# Designing an antibody against a TnsA endonuclease domain protein

The target is a TnsA endonuclease N-terminal domain-containing protein from Gammaproteobacteria.

Target sequence: MSGTFKGLTQAQIDRRLKDGRGQGQGSDYKPFIYTRDVSSLGRSHRLPGSKTRRLHHLLSDLELAIFLTLDRSPHVTDIREQFPMRVEDTVRIAEELGLPHGCYKGTPQVLTSDFLVDFEDPQRPSIAIQAKYSTDLQKPEVNER

Starting antibody Fv, numbered sequentially along each chain: VH: QVQLVQSGAEVKKPGASVKVSCKASGYTFTISLISWVRQAPGQGLEWMGVILSNGHTEYAQKLQGRVTMTTDTSTSTAYMELRSLRSDDTAVYYCARILSLSGIVWGQGTTVTVSS VL: DIQMTQSPSSLSASVGDRVTITCRASEDIYNLLSWYQQKPGKAPKLLIYAADNLKTGVPSRFSGSGSGTDFTLTISSLQPEDFATYYCQQLWGFGTFGQGTKLEIK

In silico complex, binder last:
Amino acid sequence: MSGTFKGLTQAQIDRRLKDGRGQGQGSDYKPFIYTRDVSSLGRSHRLPGSKTRRLHHLLSDLELAIFLTLDRSPHVTDIREQFPMRVEDTVRIAEELGLPHGCYKGTPQVLTSDFLVDFEDPQRPSIAIQAKYSTDLQKPEVNER
Amino acid sequence: QVQLVQSGAEVKKPGASVKVSCKASGYTFTISLISWVRQAPGQGLEWMGVILSNGHTEYAQKLQGRVTMTTDTSTSTAYMELRSLRSDDTAVYYCARILSLSGIVWGQGTTVTVSS
Amino acid sequence: DIQMTQSPSSLSASVGDRVTITCRASEDIYNLLSWYQQKPGKAPKLLIYAADNLKTGVPSRFSGSGSGTDFTLTISSLQPEDFATYYCQQLWGFGTFGQGTKLEIK
């Protein structure tokens, strides 16, 4: 049964970024991928977050399970699902590690972290969580700058 | 085809610590989400905590401060350490690897006996 | 922590009977509930996930229902191998189990 992973053209990527996807925090955050953007064999879920007071877009049962763990944690203050990484950074890192980088008709694709998590302690750095990826490309620490 | 093999039974005195290991074997060594559950003799299942693939942990409130869960990705092994042991910590300790809501693999259990 | 109240705590039944076991969550957990079977000396075995989804390889006489706070496990016609203890577990925060229901032969 085919997945419906379709790549994005550069114009589609630019449009999502212009629309503010990947921007914001808390209730104002817009994920790069909404549940409506994918057709998949796995279950997708839309669930209100108790910490963020917004609807979260979760693309699998495992992502849901991870989200529910984070949403009940007293240490977590924000949870940003489907967080886009900068393409120039992921392309550079893939070359340094000798790994292939996803492309669609010549356009490098936007990689996303399943979650970017912020903590109550401001000295504690945000962490990226990937539900199913086994390579290091899916676990970059987001440099808050 | 993935199995979780836990360390062997332990006998401890009150006040000591115990560290139980849970090693993934087989085709894939990815540790994505490991839950720890214990069961005292004749009692029900008690959730202890969970560790995510990135090292983030969440512990049962009852055990906060006495438990530490860690992983060693180079050996595909998860660890649970329980400190300041009491007699009511006597139980079988299980690890469970969670790949999805339906994809749960349990270790065989480790008996820990705390007696004075 | 979300509390899970399971009933009954024990149940005697005969082969061929239909039995139901209930589980109530202290908060709305949507469909995020699993049912397990445990036999003495063994690790728990997953039967039902996400309230009503039968795990592959589990006999179709097992079924689950419910959402929100109230959930039910049903065994439509008991077999000799079904005598065991049954647990529910809520998955929000991967927290608590119900206290268990011991199903014994009458």

All structures and binding effects described here are predicted by computer rather than measured in a laboratory.

Mutant 1. Light-chain Glu27→Tyr replaces a salt bridge to target Arg72, and light-chain Leu32→Ile reshapes a side chain resting on target Leu68. Swapping in the pair is predicted to leave a weaker binder, so the starting design remains the running best. No reliable bound arrangement emerges, and either mutation could be responsible.

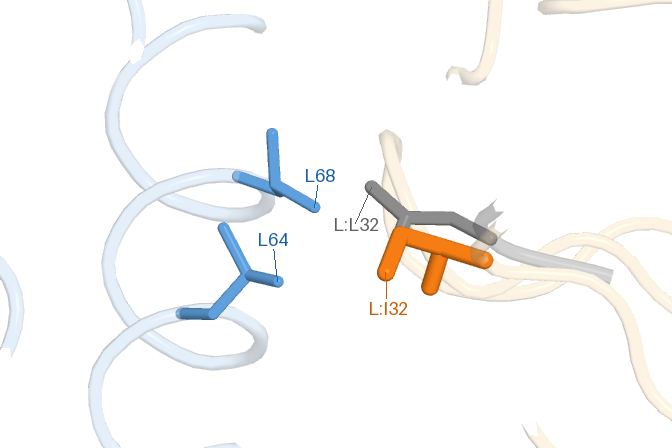
Light-chain Leu32→Ile overlaid on the earlier pose near target Leu64 and Leu68, with the old side chain gray, the new one orange and target residues blue. Each close-up shows one of several predicted models, with close polar atoms joined by dashes; the text goes by what most predictions agree on, which may be fewer bonds.

Mutant 2. Heavy-chain Leu52→Tyr comes with light-chain Tyr30→Leu and Phe94→Met. On the target, the old leucine grazes Ile66, Leu70 and Ile129, the tyrosine rests on Leu47, and the phenylalanine brushes Thr69. This variant is expected to bind far less tightly than the running best. Its placement is uncertain, but crowding or lost aromatic surface could contribute.

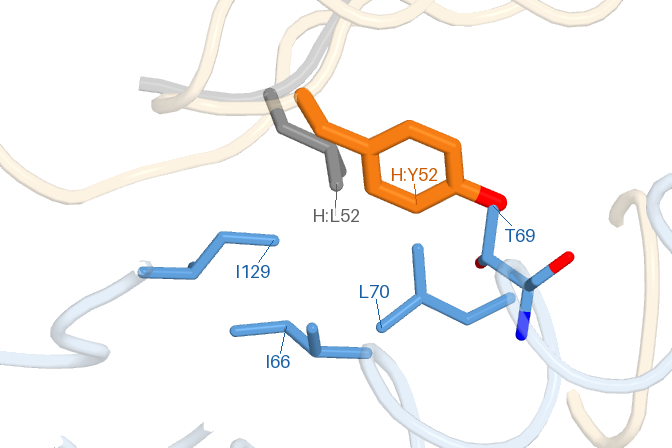
Heavy-chain Leu52→Tyr overlaid on the earlier pose near target Ile66, Leu70 and Ile129.

Mutant 3. Heavy-chain Ser32→Asn changes a residue grazing target Ala131, and heavy-chain His56→Phe changes one lying against target Phe119 and Ile127. The prediction is that these make the antibody bind better, and both carry forward. Asn32 hydrogen-bonds to the backbone of target Gln130, while Phe56 meets target Thr69, Leu70, Ser73 and Phe119. Heavy-chain Glu58 loses its contact with target Thr69. The amide's longer reach and the more hydrophobic ring may both help.

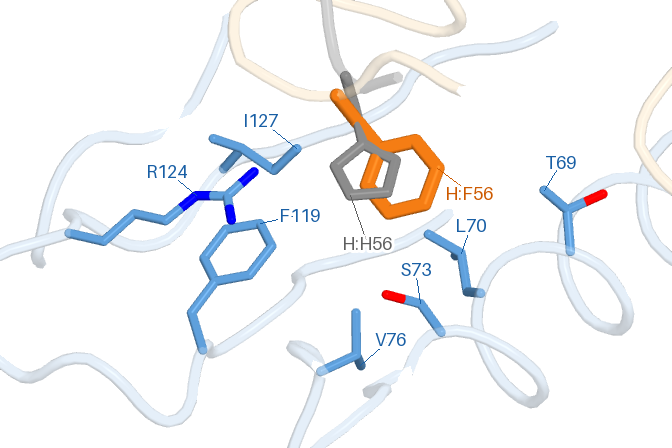
Heavy-chain His56→Phe among target Thr69, Leu70, Ser73 and Phe119.

Mutant 4. Heavy-chain Phe56→Thr removes that ring, alongside light-chain Tyr30→Leu and Gly93→Thr. The tyrosine now lies against target Leu47 and Leu68, and the glycine skims target Thr69. The binder bearing all three is predicted to engage far less tightly than the running best. No clear complex emerges, though losing two aromatic contacts is a plausible cause.

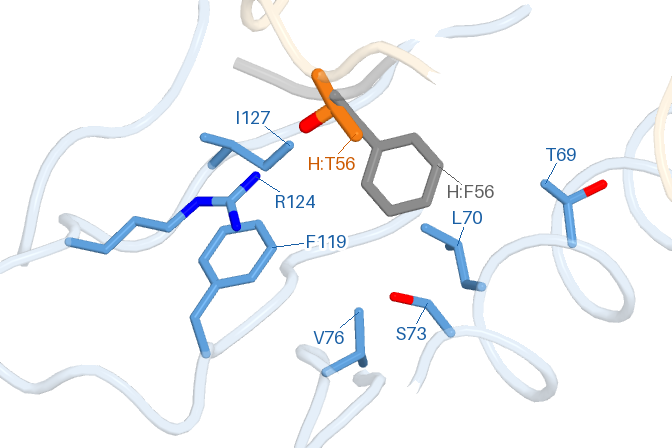
Heavy-chain Phe56→Thr overlaid on the earlier pose near target Leu70, Ser73 and Phe119.

Mutant 5. Light-chain Asn31→Gln lengthens an amide that lightly touches target Arg43 and Leu64. According to the structural model, this leaves binding essentially unaffected, and it is not kept. Gln31 only brushes target Arg43, suggesting a peripheral position.

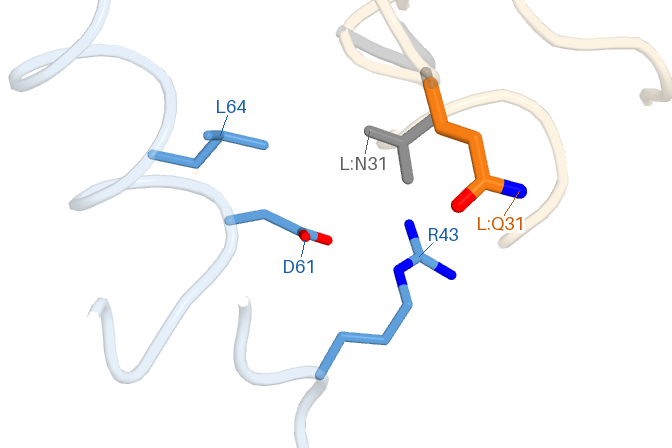
Light-chain Asn31→Gln near target Arg43, Asp61 and Leu64.

Mutant 6. Heavy-chain Leu33→Ala trims a side chain nestled against target Ile66 and Ala131. Swapping in alanine is predicted to leave a much weaker binder. Its new contacts are uncertain, but a lone methyl group probably offers too little surface to this nonpolar patch.

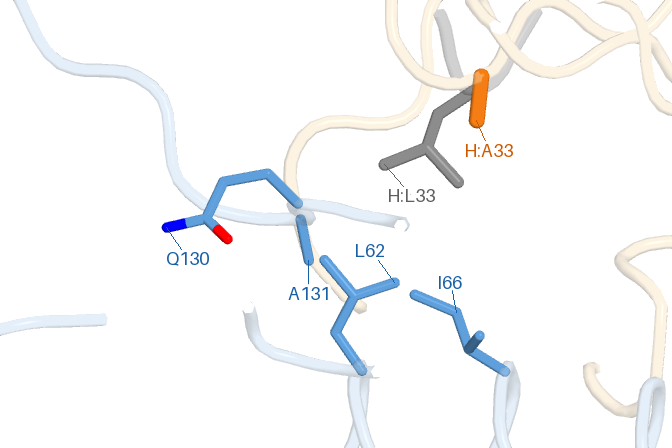
Heavy-chain Leu33→Ala overlaid on the earlier pose near target Ile66 and Ala131.

Mutant 7. Heavy-chain Ser53→Ala and Gly55→Leu replace a serine grazing target Ile129 and a glycine whose backbone hydrogen-bonds to target Arg124. The variant is expected to bind about as well as the running best, which stays. The antibody shifts: Ala53 has no stable contact, while Leu55 keeps the hydrogen bond and reaches target Ile129. Heavy-chain Leu33 also picks up target Thr69, and light-chain Phe94 picks up target Leu68. Extra contacts evidently need not improve the prediction.

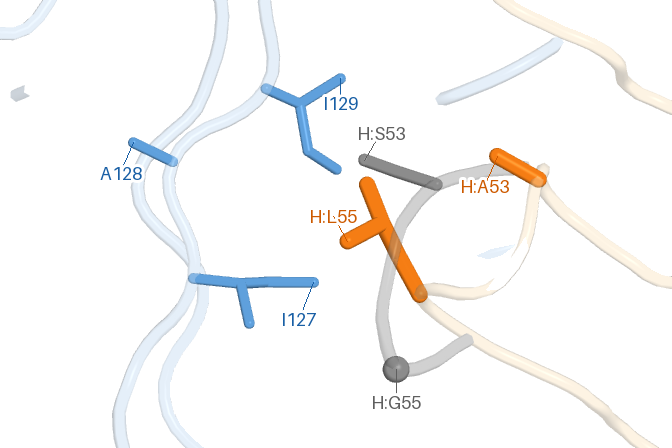
Heavy-chain Gly55→Leu and Ser53→Ala near target Ile127, Ala128 and Ile129.

Mutant 8. Heavy-chain Asn54→Gly and Gly55→Leu join light-chain Leu32→Ile. On the target, the asparagine skims Ile127, the glycine backbone bonds to Arg124, and the leucine covers Leu64, Ala65 and Leu68. The computed verdict is that these make the antibody bind far worse. Its position is unresolved. Light-chain Ile32 now appears in two setbacks, hinting that its branching fits poorly, although neither mutant isolates it.

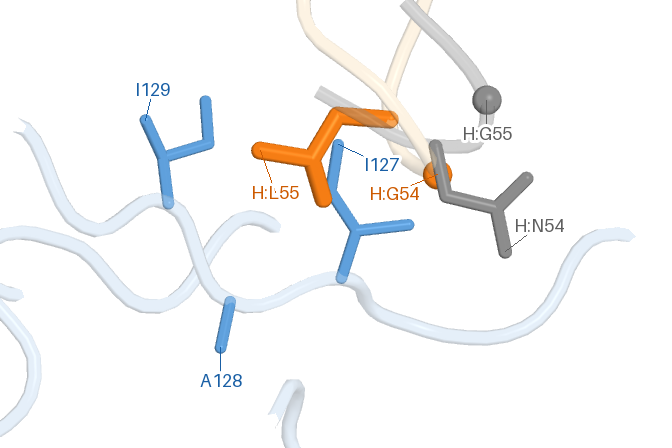
Heavy-chain Gly55→Leu and Asn54→Gly overlaid on the earlier pose near target Ile127 and Ile129.

Mutant 9. Heavy-chain Glu58→Lys and Leu101→Arg accompany light-chain Phe94→Trp. On the target, the glutamate brushes Ser73, the leucine meets Asp61 and Leu62, and the phenylalanine covers Leu62, Ala65 and Ile66. The binder bearing them is predicted to engage far less tightly than the running best. Without a dependable structure, added positive charge and extra bulk both remain suspects.

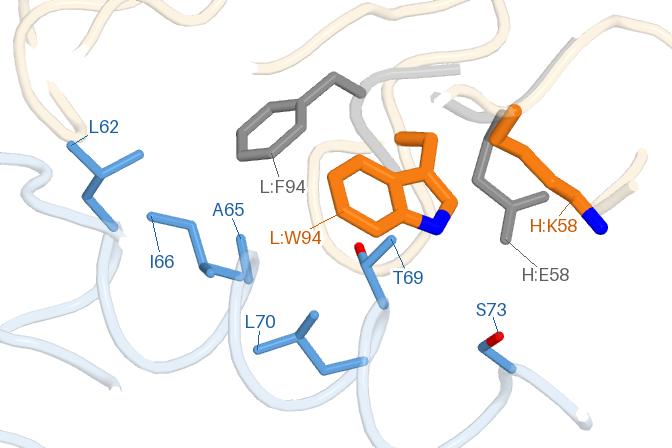
Light-chain Phe94→Trp and heavy-chain Glu58→Lys overlaid on the earlier pose near target Leu62, Ala65, Ile66 and Ser73.

Mutant 10. Light-chain Tyr30→Asp replaces the ring lying against target Leu47 and Leu68. According to the structural model, this sharply decreases binding. No convincing complex forms, probably because a short, charged side chain is a poor partner for two leucines.

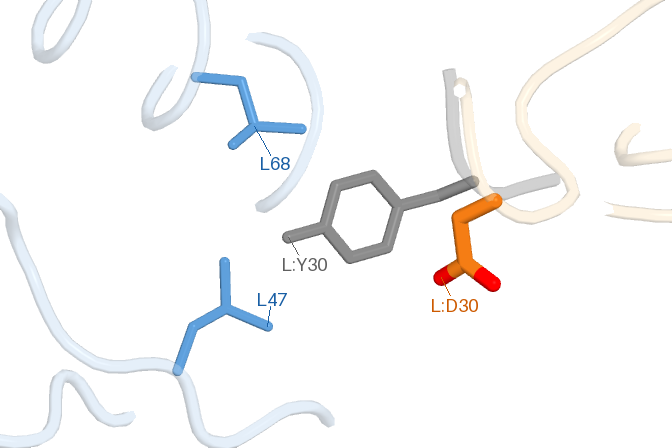
Light-chain Tyr30→Asp overlaid on the earlier pose near target Leu47 and Leu68.

Mutant 11. Heavy-chain Tyr27→Leu comes with light-chain Glu27→Thr and Leu91→Gly. The old residues respectively graze target Tyr133, form a salt bridge with target Arg72 and brush target Ala65. Swapping in all three is predicted to leave a much weaker binder. Its contacts cannot be trusted and the cause is unclear, though glycine might loosen its loop.

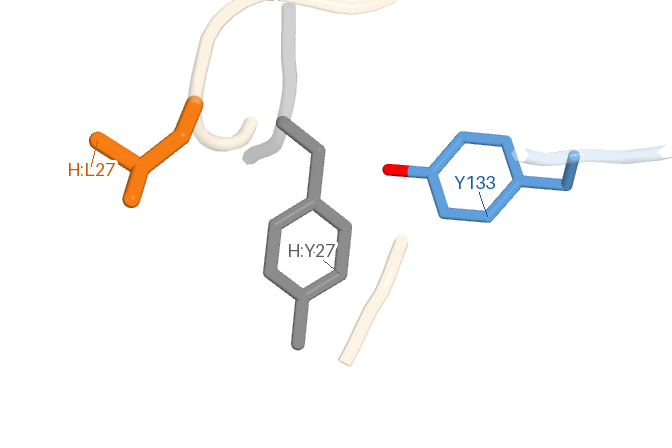
Heavy-chain Tyr27→Leu overlaid on the earlier pose near target Tyr133.

Mutant 12. Heavy-chain Leu33→Thr revisits the leucine against target Ile66 and Ala131. This variant is expected to bind far less tightly than the running best. It cannot be placed reliably, and threonine's hydroxyl likely suits these nonpolar neighbors poorly.

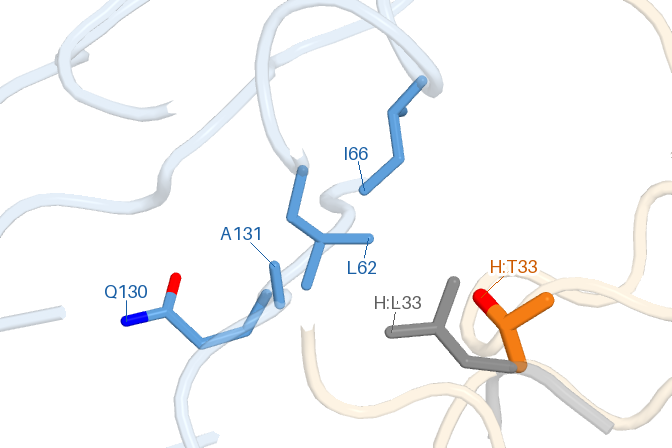
Heavy-chain Leu33→Thr overlaid on the earlier pose near target Ile66 and Ala131.

Mutant 13. Heavy-chain Tyr27→Asn and Thr28→Ser, with light-chain Asn53→His, change residues that skim target Tyr133, Ser134 and Arg43, respectively. The prediction is that the antibody binds much as before, so none is kept. The new residues make no lasting contacts, though heavy-chain Asn32 gains one with target Leu62. The original glancing touches probably contribute little.

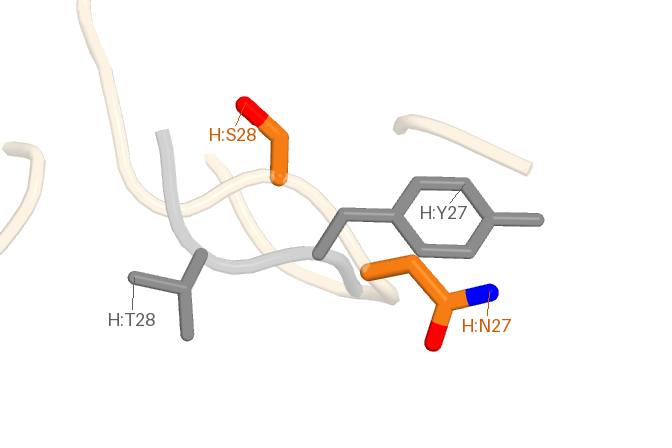
Heavy-chain Tyr27→Asn and Thr28→Ser, with the old binder overlaid on the new pose.

Mutant 14. Light-chain Trp92→Glu replaces an indole that lies against target Leu68 and Arg72 and hydrogen-bonds to that leucine's backbone. The binder bearing glutamate is predicted to engage far less tightly than the running best. Its placement is unclear. Any attraction to the arginine apparently cannot replace a broad ring and its hydrogen-bond donor.

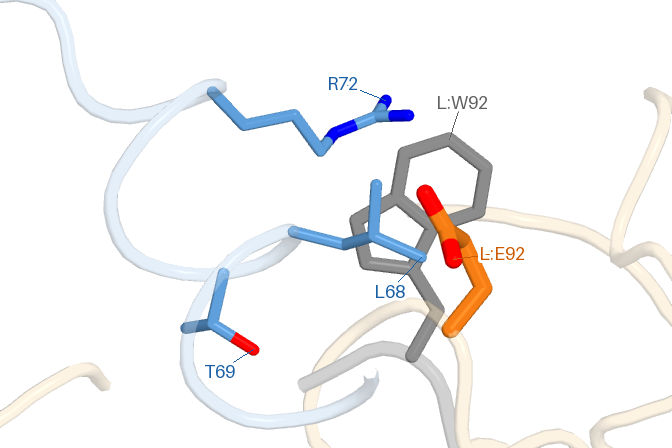
Light-chain Trp92→Glu overlaid on the earlier pose near target Leu68, Thr69 and Arg72.

Mutant 15. Heavy-chain Leu33→Pro again changes the residue against target Ile66 and Ala131. According to the structural model, this increases binding, giving a new running best. The antibody shifts, seating Pro33 on target Ala65 and Ile66. Heavy-chain Ile31 gains contact with target Ile129, and light-chain Phe94 with target Leu68. Unlike alanine or threonine, proline offers a nonpolar ring that restrains the backbone, which may hold the loop in a favorable shape.

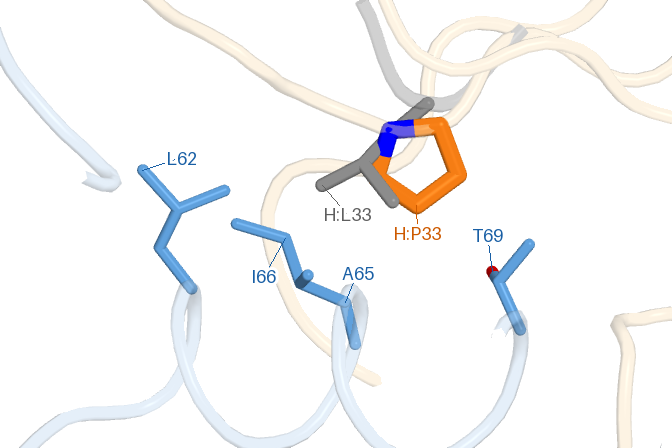
Heavy-chain Leu33→Pro near target Ala65 and Ile66, with the old binder overlaid on the new pose.

Mutant 16. Heavy-chain Phe29→Leu changes a residue without consistent target contact, while light-chain Phe94→Val replaces a ring on target Ala65 and Leu68. The variant is expected to bind far less tightly than the running best. No dependable complex emerges. Valine may be too short to reach the helix, or the heavy-chain mutation may disturb its own loop.

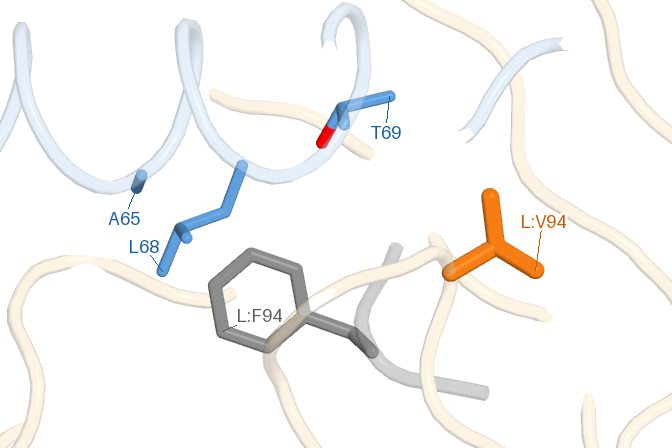
Light-chain Phe94→Val overlaid on the earlier pose near target Ala65, Leu68 and Thr69.

Mutant 17. Heavy-chain Gly55→Arg joins light-chain Glu27→Tyr and Leu91→Met. The glycine currently has no stable contact, the glutamate forms a salt bridge with target Arg72, and the leucine grazes target Leu68. The computed verdict is that these make the antibody bind better, and all three are kept. Arg55 lies against target Ile127, and its backbone hydrogen-bonds to target Arg124. Tyr27 and Met91 only brush their predecessors' partners, and light-chain Leu32 loses contact with target Leu47. Arginine's new contacts may explain the gain, but it is never tested alone.

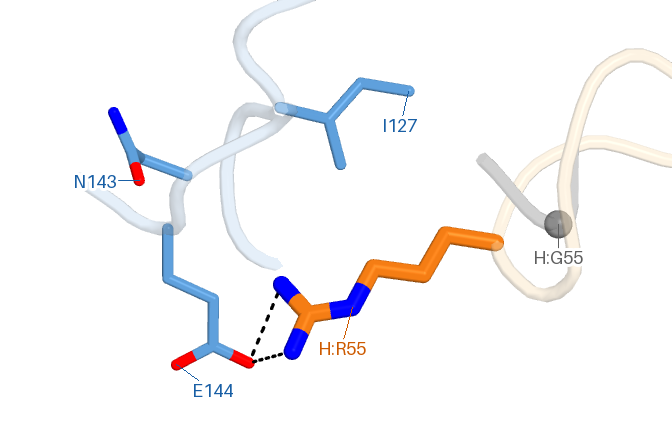
Heavy-chain Gly55→Arg near target Ile127, Asn143 and Glu144, with the old binder overlaid on the new pose.

Mutant 17 is the overall best, predicted to bind far better than the starting design and with a confidently modelled interface. It carries heavy-chain Ser32→Asn, Leu33→Pro, Gly55→Arg and His56→Phe, plus light-chain Glu27→Tyr and Leu91→Met.

Final sequence: VH: QVQLVQSGAEVKKPGASVKVSCKASGYTFTINPISWVRQAPGQGLEWMGVILSNRFTEYAQKLQGRVTMTTDTSTSTAYMELRSLRSDDTAVYYCARILSLSGIVWGQGTTVTVSS VL: DIQMTQSPSSLSASVGDRVTITCRASYDIYNLLSWYQQKPGKAPKLLIYAADNLKTGVPSRFSGSGSGTDFTLTISSLQPEDFATYYCQQMWGFGTFGQGTKLEIK

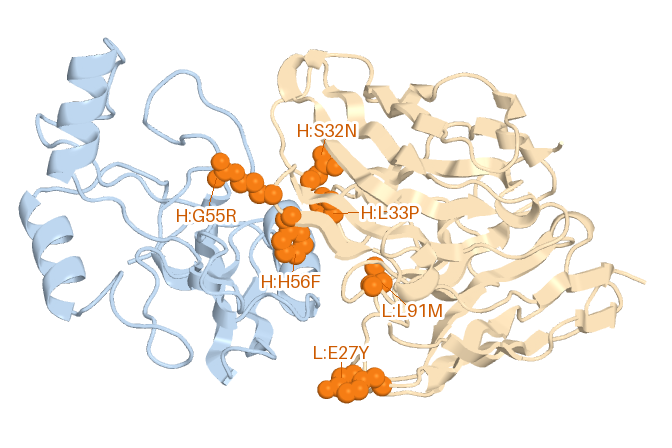
The final complex, with the target pale blue, the binder pale orange and side chains that differ from the start as orange spheres.

The predictions favor nonpolar and aromatic cover along the target's helical stretch from Asp61 to Arg72. In the heavy chain, that means proline at 33 against target Ala65 and Ile66, and probably phenylalanine at 56 among target Leu70, Val76, Phe119 and Ile127. Backbone hydrogen bonds extend the interface, linking heavy-chain Phe29, Ile31 and Arg55 to target Tyr133, Ala131 and Arg124. Light-chain Leu32, Trp92 and Phe94 surround target Leu68, with Gly93 bonding to its backbone and Trp92 to target Asp71.

The predictions disfavor alanine or threonine at heavy-chain 33, and acidic replacements for light-chain Tyr30 or Trp92. Changes to light-chain Leu32 and Phe94 also look risky, though they are only tried alongside other mutations. Several glancing contacts at the rim tolerate change, and the salt bridge to target Arg72 appears dispensable.